The binder covered a largely helical face of its target, a TetR family transcriptional regulator from Micromonospora. This surface combined nonpolar side chains with charged and polar ones, and took in neighbouring loops. The binder was a 72-residue miniprotein with three helices. All structures and effects described here came from computational prediction, and none was confirmed by experiment.

Target sequence: MSTSSVATGPLRRVPVQGRSVARVQRMLDACADLVDEVGYDGLTTTLLAERAEVAIGSVYQFFPDKRAIVQAVTLRNMEAYLQRLSRRFEREEFAHWSDAVDAGIDEYISMHRTVPGFRTLHFGDVVDLRLLDETRDNNSVIAEQLTRVLVERFTELDPVKLRFALEIAVEAADSLIKLAFRRDTDGDERVLREARTLVREYLHSHVDG

Starting binder: MDLEEAVKKFREAAEKDLEKTKEFLKKLRKKIQEKEESNDGSDEDDELLEELRIYFIVLFQLFQSAVQKRRQ

Co-folded model of the target and the binder:
């Protein structure tokens, strides 16, 4: 494995070492699985160390407490969602901007169904709302990225109107998708259909008008 | 340097200058994004990129913890 140091600021070299990274990956994966099994309140660093097959001291070397581990898993999950969205928009062509919005909803629902810890961690007060940017909540960052992608592809859209409408729509979709997965671990299909309808109708009324 | 060593040095740097460590993290995130865009899809590129993401995630949480302690 070739290591390339990316160093700026106070750390002049940032080498990548596979062994320590692998231990952290096991910790994050163990955390994601455990929160689905026992919830945040049931999670302990002792249980995590046991599941991840690492020494407890190794856990504390990287994470001061269980909240930090959960935030790390959540950040990983949110970055994964944004990357899935970006890749999907690169690979697919959409006849209408609303089809692209539907695809974004599909990816978000897929994250709830398939990514360990995503459903459980997303619902509580545990997750810091400002993981992606210190000055804005996570849903506002998502709405901004969606706006940027859409206006690049659909030049008829007004970026100011779209940004605000998407901020509202993302909050609404997030809330309703949470409800769907609270009712059914695979997502209550009736609630999911209503979430899509509500977002589509809202955006149509505020973006096309 | 391994991740354990980098964590120790990052903690020390964060105690001295939170704004400088914040700027370092911003630059690191940007470098990761640039590498994602140029990723050739090879297993080696994907593995390196994932290791960089883990590195960022760990350091970011240490930064956030340091910010919270400062506010107390």
């Amino acid at each position: 494995m070739s290591t390339s140091s990316v160093a700026t600021g106070p750390l002049r070299r940032v080498p990548v070492q596979g062994r320590s990274v692998a231990r952290v990956q096991r910790m994050l994966d163990a955390c994601a699985d455990l929160v689905d099994e026992v919830g945040y309140d049931g999670l302990t660093t002792t249980l995590l160390a046991e599941r991840a097959e690492v020494a407890i001291g190794s856990v504390y070397q990287f994470f001061p407490d269980k909240r930090a581990i959960v935030q790390a898993v959540t950040l990983r999950n949110m970055e994964a969602y944004l990357q899935r969205l970006s890749r999907r928009f690169e690979r697919e062509e959409f006849a209408h901007w609303s089809d692209a919005v539907d695809a974004g909803i599909d990816e978000y629902i897929s994250m709830h169904r398939t990514v360990p810890g995503f459903r459980t961690l997303h619902f509580g007060d545990v997750v810091d709302l400002r993981l992606l940017d210190e000055t804005r909540d996570n849903n506002s960052v998502i709405a901004e990225q969606l706006t940027r992608v859409l206006v690049e592809r659909f030049t008829e859209l007004d970026p100011v109107k779209l940004r605000f409408a998407l901020e509202i729509a993302v909050e609404a979709a997030d809330s309703l998708i949470k409800l769907a997965f609270r009712r059914d671990t695979d997502g209550d299909e009736r609630v999911l259909r209503e979430a899509r309808t509500l977002v589509r109708e809202y955006l149509h009324s505020h973006v096309d008008g | 340097m391994d991740l354990e060593e980098a964590v120790k040095k990052f903690r020390e740097a964060a105690e001295k200058d939170l704004e400088k460590t914040k700027e370092f993290l911003k630059k690191l995130r940007k470098k990761i994004q640039e590498k994602e865009e140029s990723n050739d899809g090879s297993d080696e590129d994907d593995e390196l990129l994932e290791e960089l993401r883990i590195y960022f995630i760990v350091l970011f949480q240490l930064f956030q913890s340091a910010v919270q302690k400062r506010r107390q």

In the starting model, binder helix 1 lay against target residues S20, V21, R23, V24, Q61 and F62. Helix 3 ran from the target's V21 and V24 across to A72, L75 and Q83, while helix 2 reached E79, L132 and E134. Each mutant was compared with the working design, the best one up to that point. Changes always refer to binder residues.

## Mutant 1: Q64K

Q64K, in helix 3, left predicted binding essentially unchanged. The glutamine had only grazed the target's D128, and the lysine formed a salt bridge with it. Exposed charge pairs often gain little over contact with water, which may be why this one brought no advantage. The change was not kept.

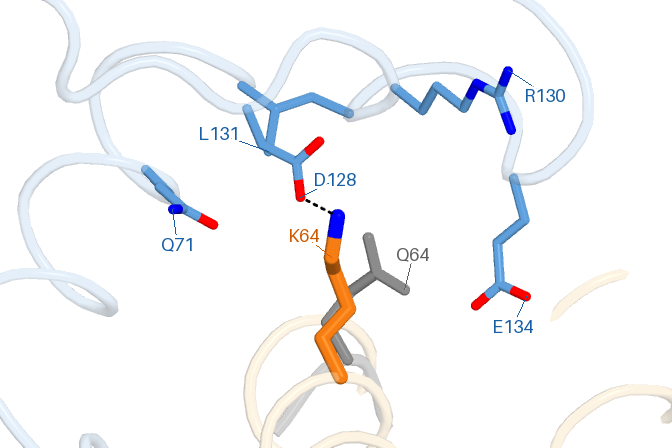
Q64K near target residues D128, R130 and L131, with the old side chain in gray, the new one in orange and the target's residues in blue. In every panel, a dashed line is a polar contact in that particular model; the description keeps to bonds found in a majority of the models.

## Mutant 2: F24V

With F24V in helix 2, the modelled interaction stayed about as strong. Valine lost the ring's contact with the target's P10, but the binder shifted and its E4 gained a hydrogen bond to the target's S20. The ring's contact may have been minor, or its loss offset. F24 stayed.

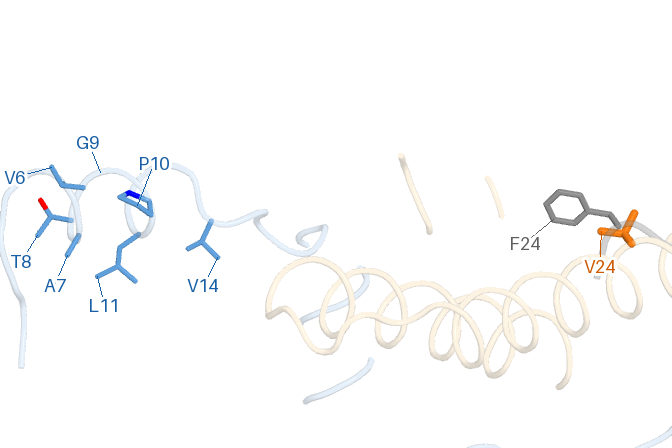
F24V beside target residues P10, L11 and V14.

## Mutant 3: E36L/I54M/I57T

E36L/I54M/I57T came out far behind in the prediction and was dropped. The mutant could not be placed reliably on the target. Previously, E36 in helix 2 had brushed the target's Q83. In helix 3, I54 had rested against the target's V21, V24 and Q25, and I57 against A72, L75 and R76. Disturbing both isoleucines plausibly undermined the nonpolar centre of the interface, though no single change could be blamed.

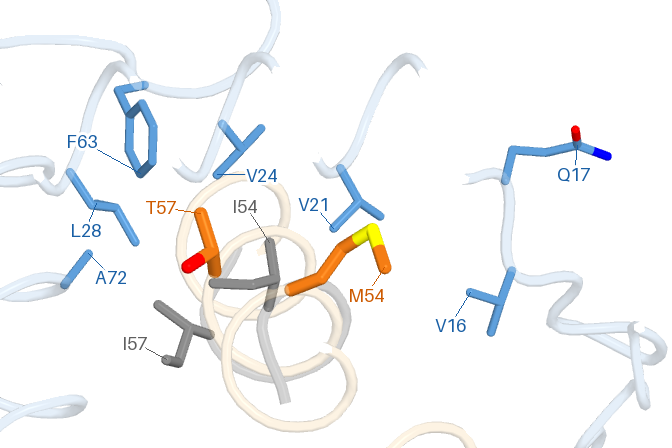
I54M and I57T laid onto the earlier design's pose, near target residues V21, V24, L28 and A72.

## Mutant 4: L52Y

Predicted binding was about the same with L52Y. This helix 3 leucine had made no consistent target contact, whereas the longer tyrosine reached the target's P15. That contact was perhaps too peripheral to matter, and the leucine remained.

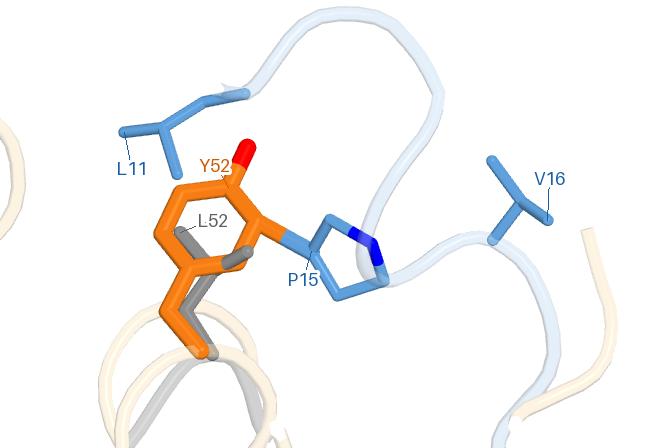
L52Y with target residues L11, P15 and V16.

## Mutant 5: Q64Y

Q64Y came out level with the working design and was set aside. Where glutamine had skimmed the target's D128, the ring lay against both D128 and L131, and the binder moved. Neither a charge nor a ring had helped here, suggesting that the position contributed little.

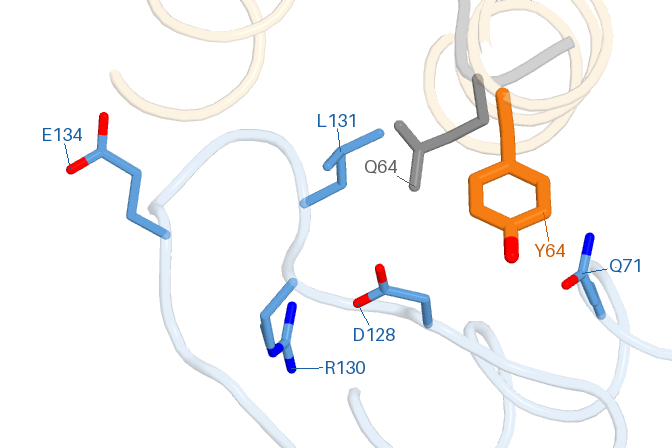
Q64Y near target residues D128 and L131.

## Mutant 6: V7W

V7W was predicted to diminish binding sharply and was discarded. The valine, in helix 1, had sat against the target's F62, and with tryptophan no dependable binding arrangement emerged. The large indole probably did not fit between the helix and the target.

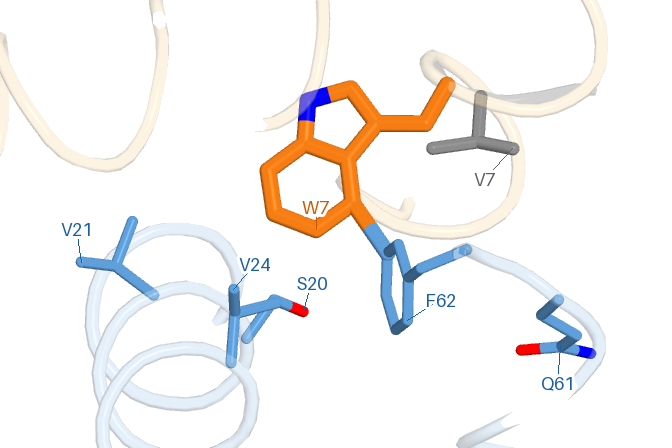
V7W among target residues V24, Q61 and F62.

## Mutant 7: V7A

V7A was predicted to boost binding and became the working design. Alanine still touched the target's F62, while the binder resettled and its Q61 gained contact with the target's F63. Together with the tryptophan result, this suggested a cramped site where a smaller side chain let the binder sit more comfortably.

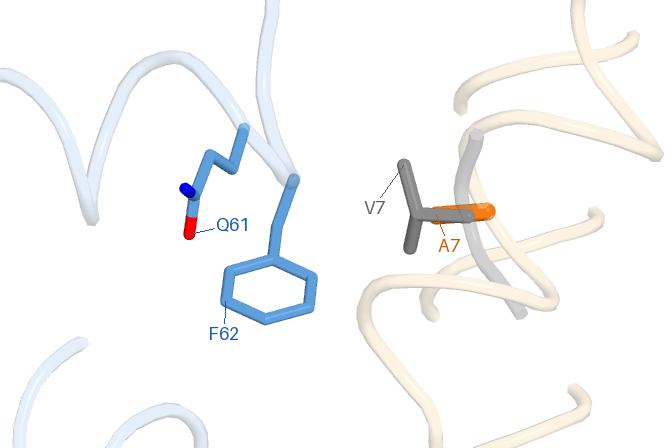
V7A next to target residues Q61 and F62.

## Mutant 8: D2Q/L25F/R53Q

The modelled interaction got much weaker with D2Q/L25F/R53Q, which was not kept. No trustworthy placement on the target was found. Neither D2, in the binder's opening loop, nor L25, in helix 2, had held a consistent target contact, while R53 in helix 3 had leaned on the target's Q83. Losing that contact or crowding the binder's own helices with phenylalanine could have been responsible, but the effects could not be separated.

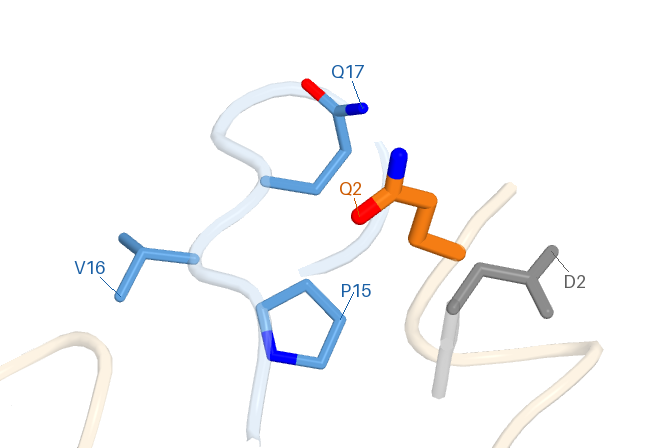
D2Q near target residues P15, V16 and Q17.

## Mutant 9: Q68E

Q68E, late in helix 3, made no clear difference to predicted binding. Neither side chain engaged the target steadily, so the added charge had no evident partner. The binder shifted and its Q61 lost contact with the target's F63, apparently at little cost. Q68 was retained.

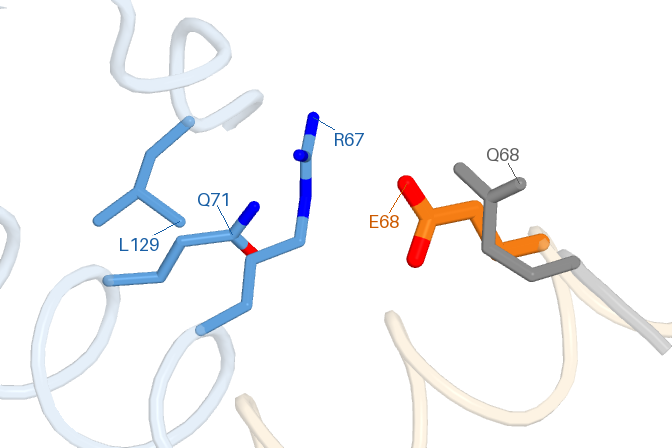
Q68E near target residues R67, Q71 and L129.

## Mutant 10: E4N/Q64S

Under E4N/Q64S, predicted binding held steady, and the pair was not adopted. In helix 1, asparagine kept contact with the target's F62 but lost the glutamate's salt bridge to R23 and its contact with Q61. Serine lightly touched the target's Q71 and L131, where Q64 had by then had no stable partner. As the binder moved, its K22, F24 and F60 met the target's L132, L11 and L129, respectively, perhaps compensating for the losses.

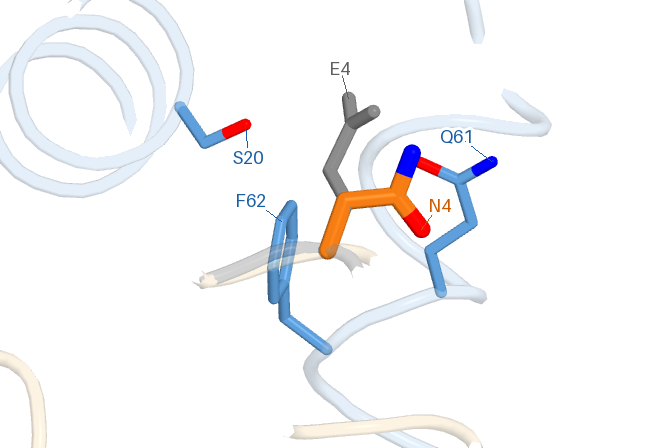
E4N near target residues S20, Q61 and F62, with the old binder laid onto the new pose.

## Mutant 11: A7F

The A7F mutant was predicted to bind much more weakly, so alanine stayed. Phenylalanine still contacted the target's F62, but the binder was displaced and its L3 came away from the target's V21. Like tryptophan, the ring seemed too bulky for this site.

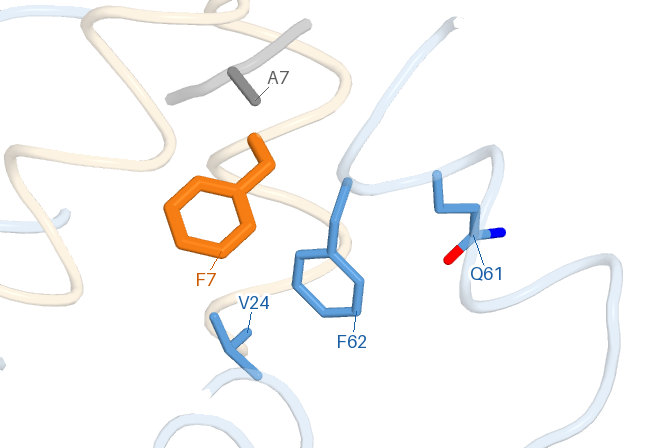
A7F among target residues V24, Q61 and F62.

## Mutant 12: L62W

Predicted binding was improved by L62W, which joined the working design. The helix 3 leucine had only skimmed the target's F62 and P64. Tryptophan lay against F62, F63 and P64 and hydrogen-bonded to the backbone of F62. An indole offers both a broad nonpolar face and an NH donor, which apparently outweighed the loss of the hydrogen bond from the binder's R11 to the backbone of the target's Q61.

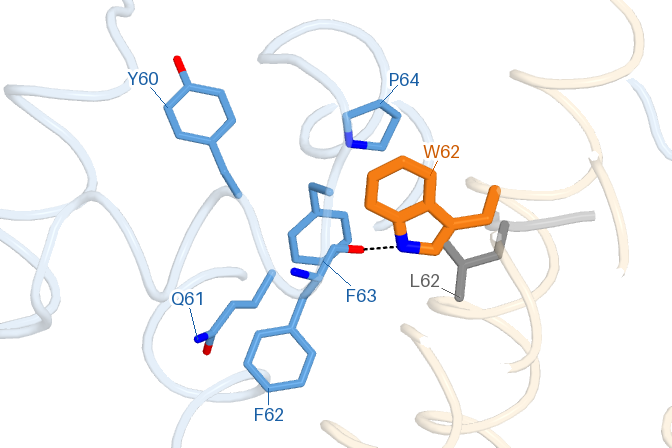
L62W against target residues F62, F63 and P64.

## Mutant 13: N39F/E50L

N39F/E50L came out ahead in the prediction, and both changes were carried forward. N39, in a binder loop, had lacked a steady partner, but phenylalanine rested against the target's R87, whose flat charged group can suit an aromatic ring. In helix 3, leucine traded the glutamate's hydrogen bond with the target's Q25 for a faint touch, and the binder's E51 lost contact with the target's V21. The new ring contact was a plausible source of the gain, but neither change was tested alone.

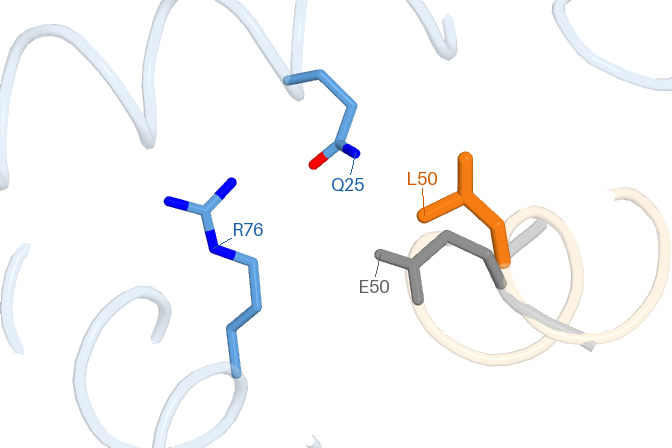
E50L with target residues Q25 and R76.

## Mutant 14: I54T/L59F/Q61M

I54T/L59F/Q61M, all in helix 3, was predicted to bind more tightly and became the working design. Threonine preserved the isoleucine's contacts with the target's V21 and V24 while hydrogen-bonding to Q25. Methionine kept the glutamine's contacts with the target's F63, A68 and A72 and added Q71, plausibly suiting this largely nonpolar patch better. Position 59 had no consistent target contact before or after.

The binder also shifted. Its K22 formed a salt bridge with the target's E134, and its R29 hydrogen-bonded to the backbone of L131 and L132, while its K22, L25 and F56 lost nonpolar contact with L132. The gain could be credited only to the combination.

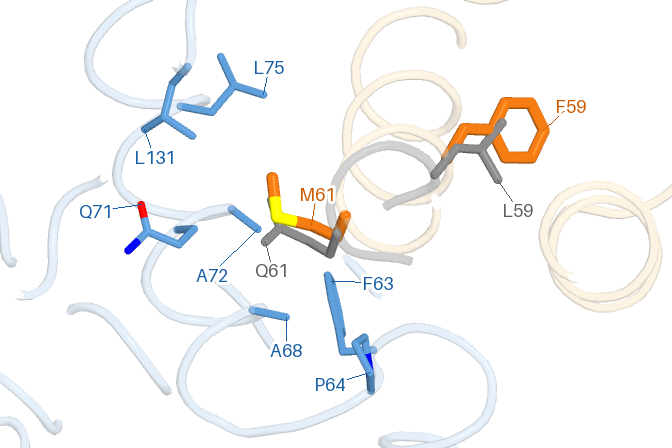
Q61M and L59F near target residues F63, A68, Q71 and A72.

## Mutant 15: Y55W/S65H

Y55W/S65H, both in helix 3, left the modelled interaction about where it was and was not kept. Tryptophan exchanged the tyrosine's slight contact with the target's V21 for one with Q17, and histidine touched the target's P64 as serine had. The extra bulk seemed to add little.

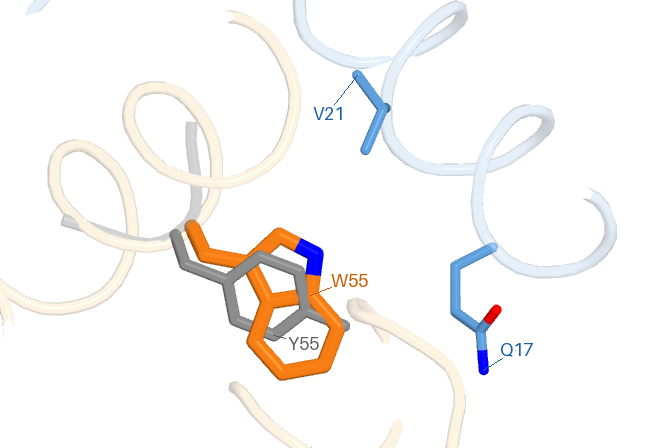
Y55W near target residues Q17 and V21.

## The resulting design

The best design was mutant 14, carrying V7A/N39F/E50L/I54T/L59F/Q61M/L62W. It was predicted to bind far more tightly than the starting binder, and its interface was modelled with confidence.

Final binder: MDLEEAAKKFREAAEKDLEKTKEFLKKLRKKIQEKEESFDGSDEDDELLLELRTYFIVFFMWFQSAVQKRRQ

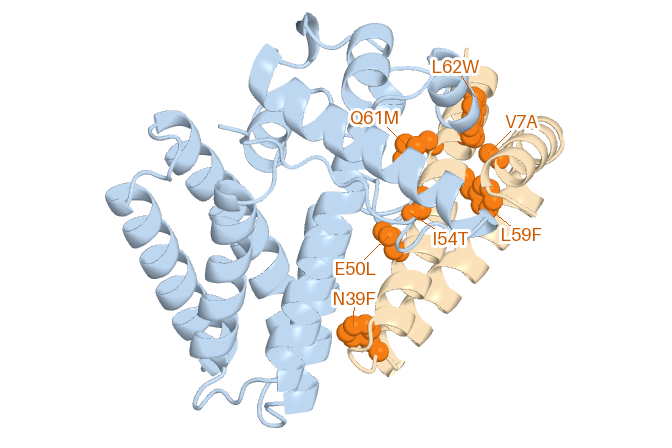
The whole final complex, with the target in pale blue, the binder in pale orange and the side chains that differ from the start as orange spheres.

## What this target wants from a binder

The predictions favored an interface carried by helix 3. The binder's F56, I57, V58 and M61 supplied nonpolar cover for the target's V24, F62, F63, A72 and L75. Binder position 54 accommodated a threonine that both touched the target's V21 and V24 and hydrogen-bonded to Q25. The clearest single preferences were tryptophan at binder position 62, against the target's F62 to P64, and a small side chain at position 7.

Around this centre, the favored model placed the binder's L3 against the target's V21 and F62, L50 against V21 and Q25, and F39 against R87. Binder residues E4, K22 and E36 paired with the target's R23, E134 and R87, and binder R29 bonded to the target's loop backbone, though none of these was shown to be essential.

The predictions argued against large rings at position 7 and advised caution with the combinations that replaced I57 or R53. Added contacts at positions 52, 55 and 64 brought no predicted benefit, so a new contact was not in itself a reason to keep a change.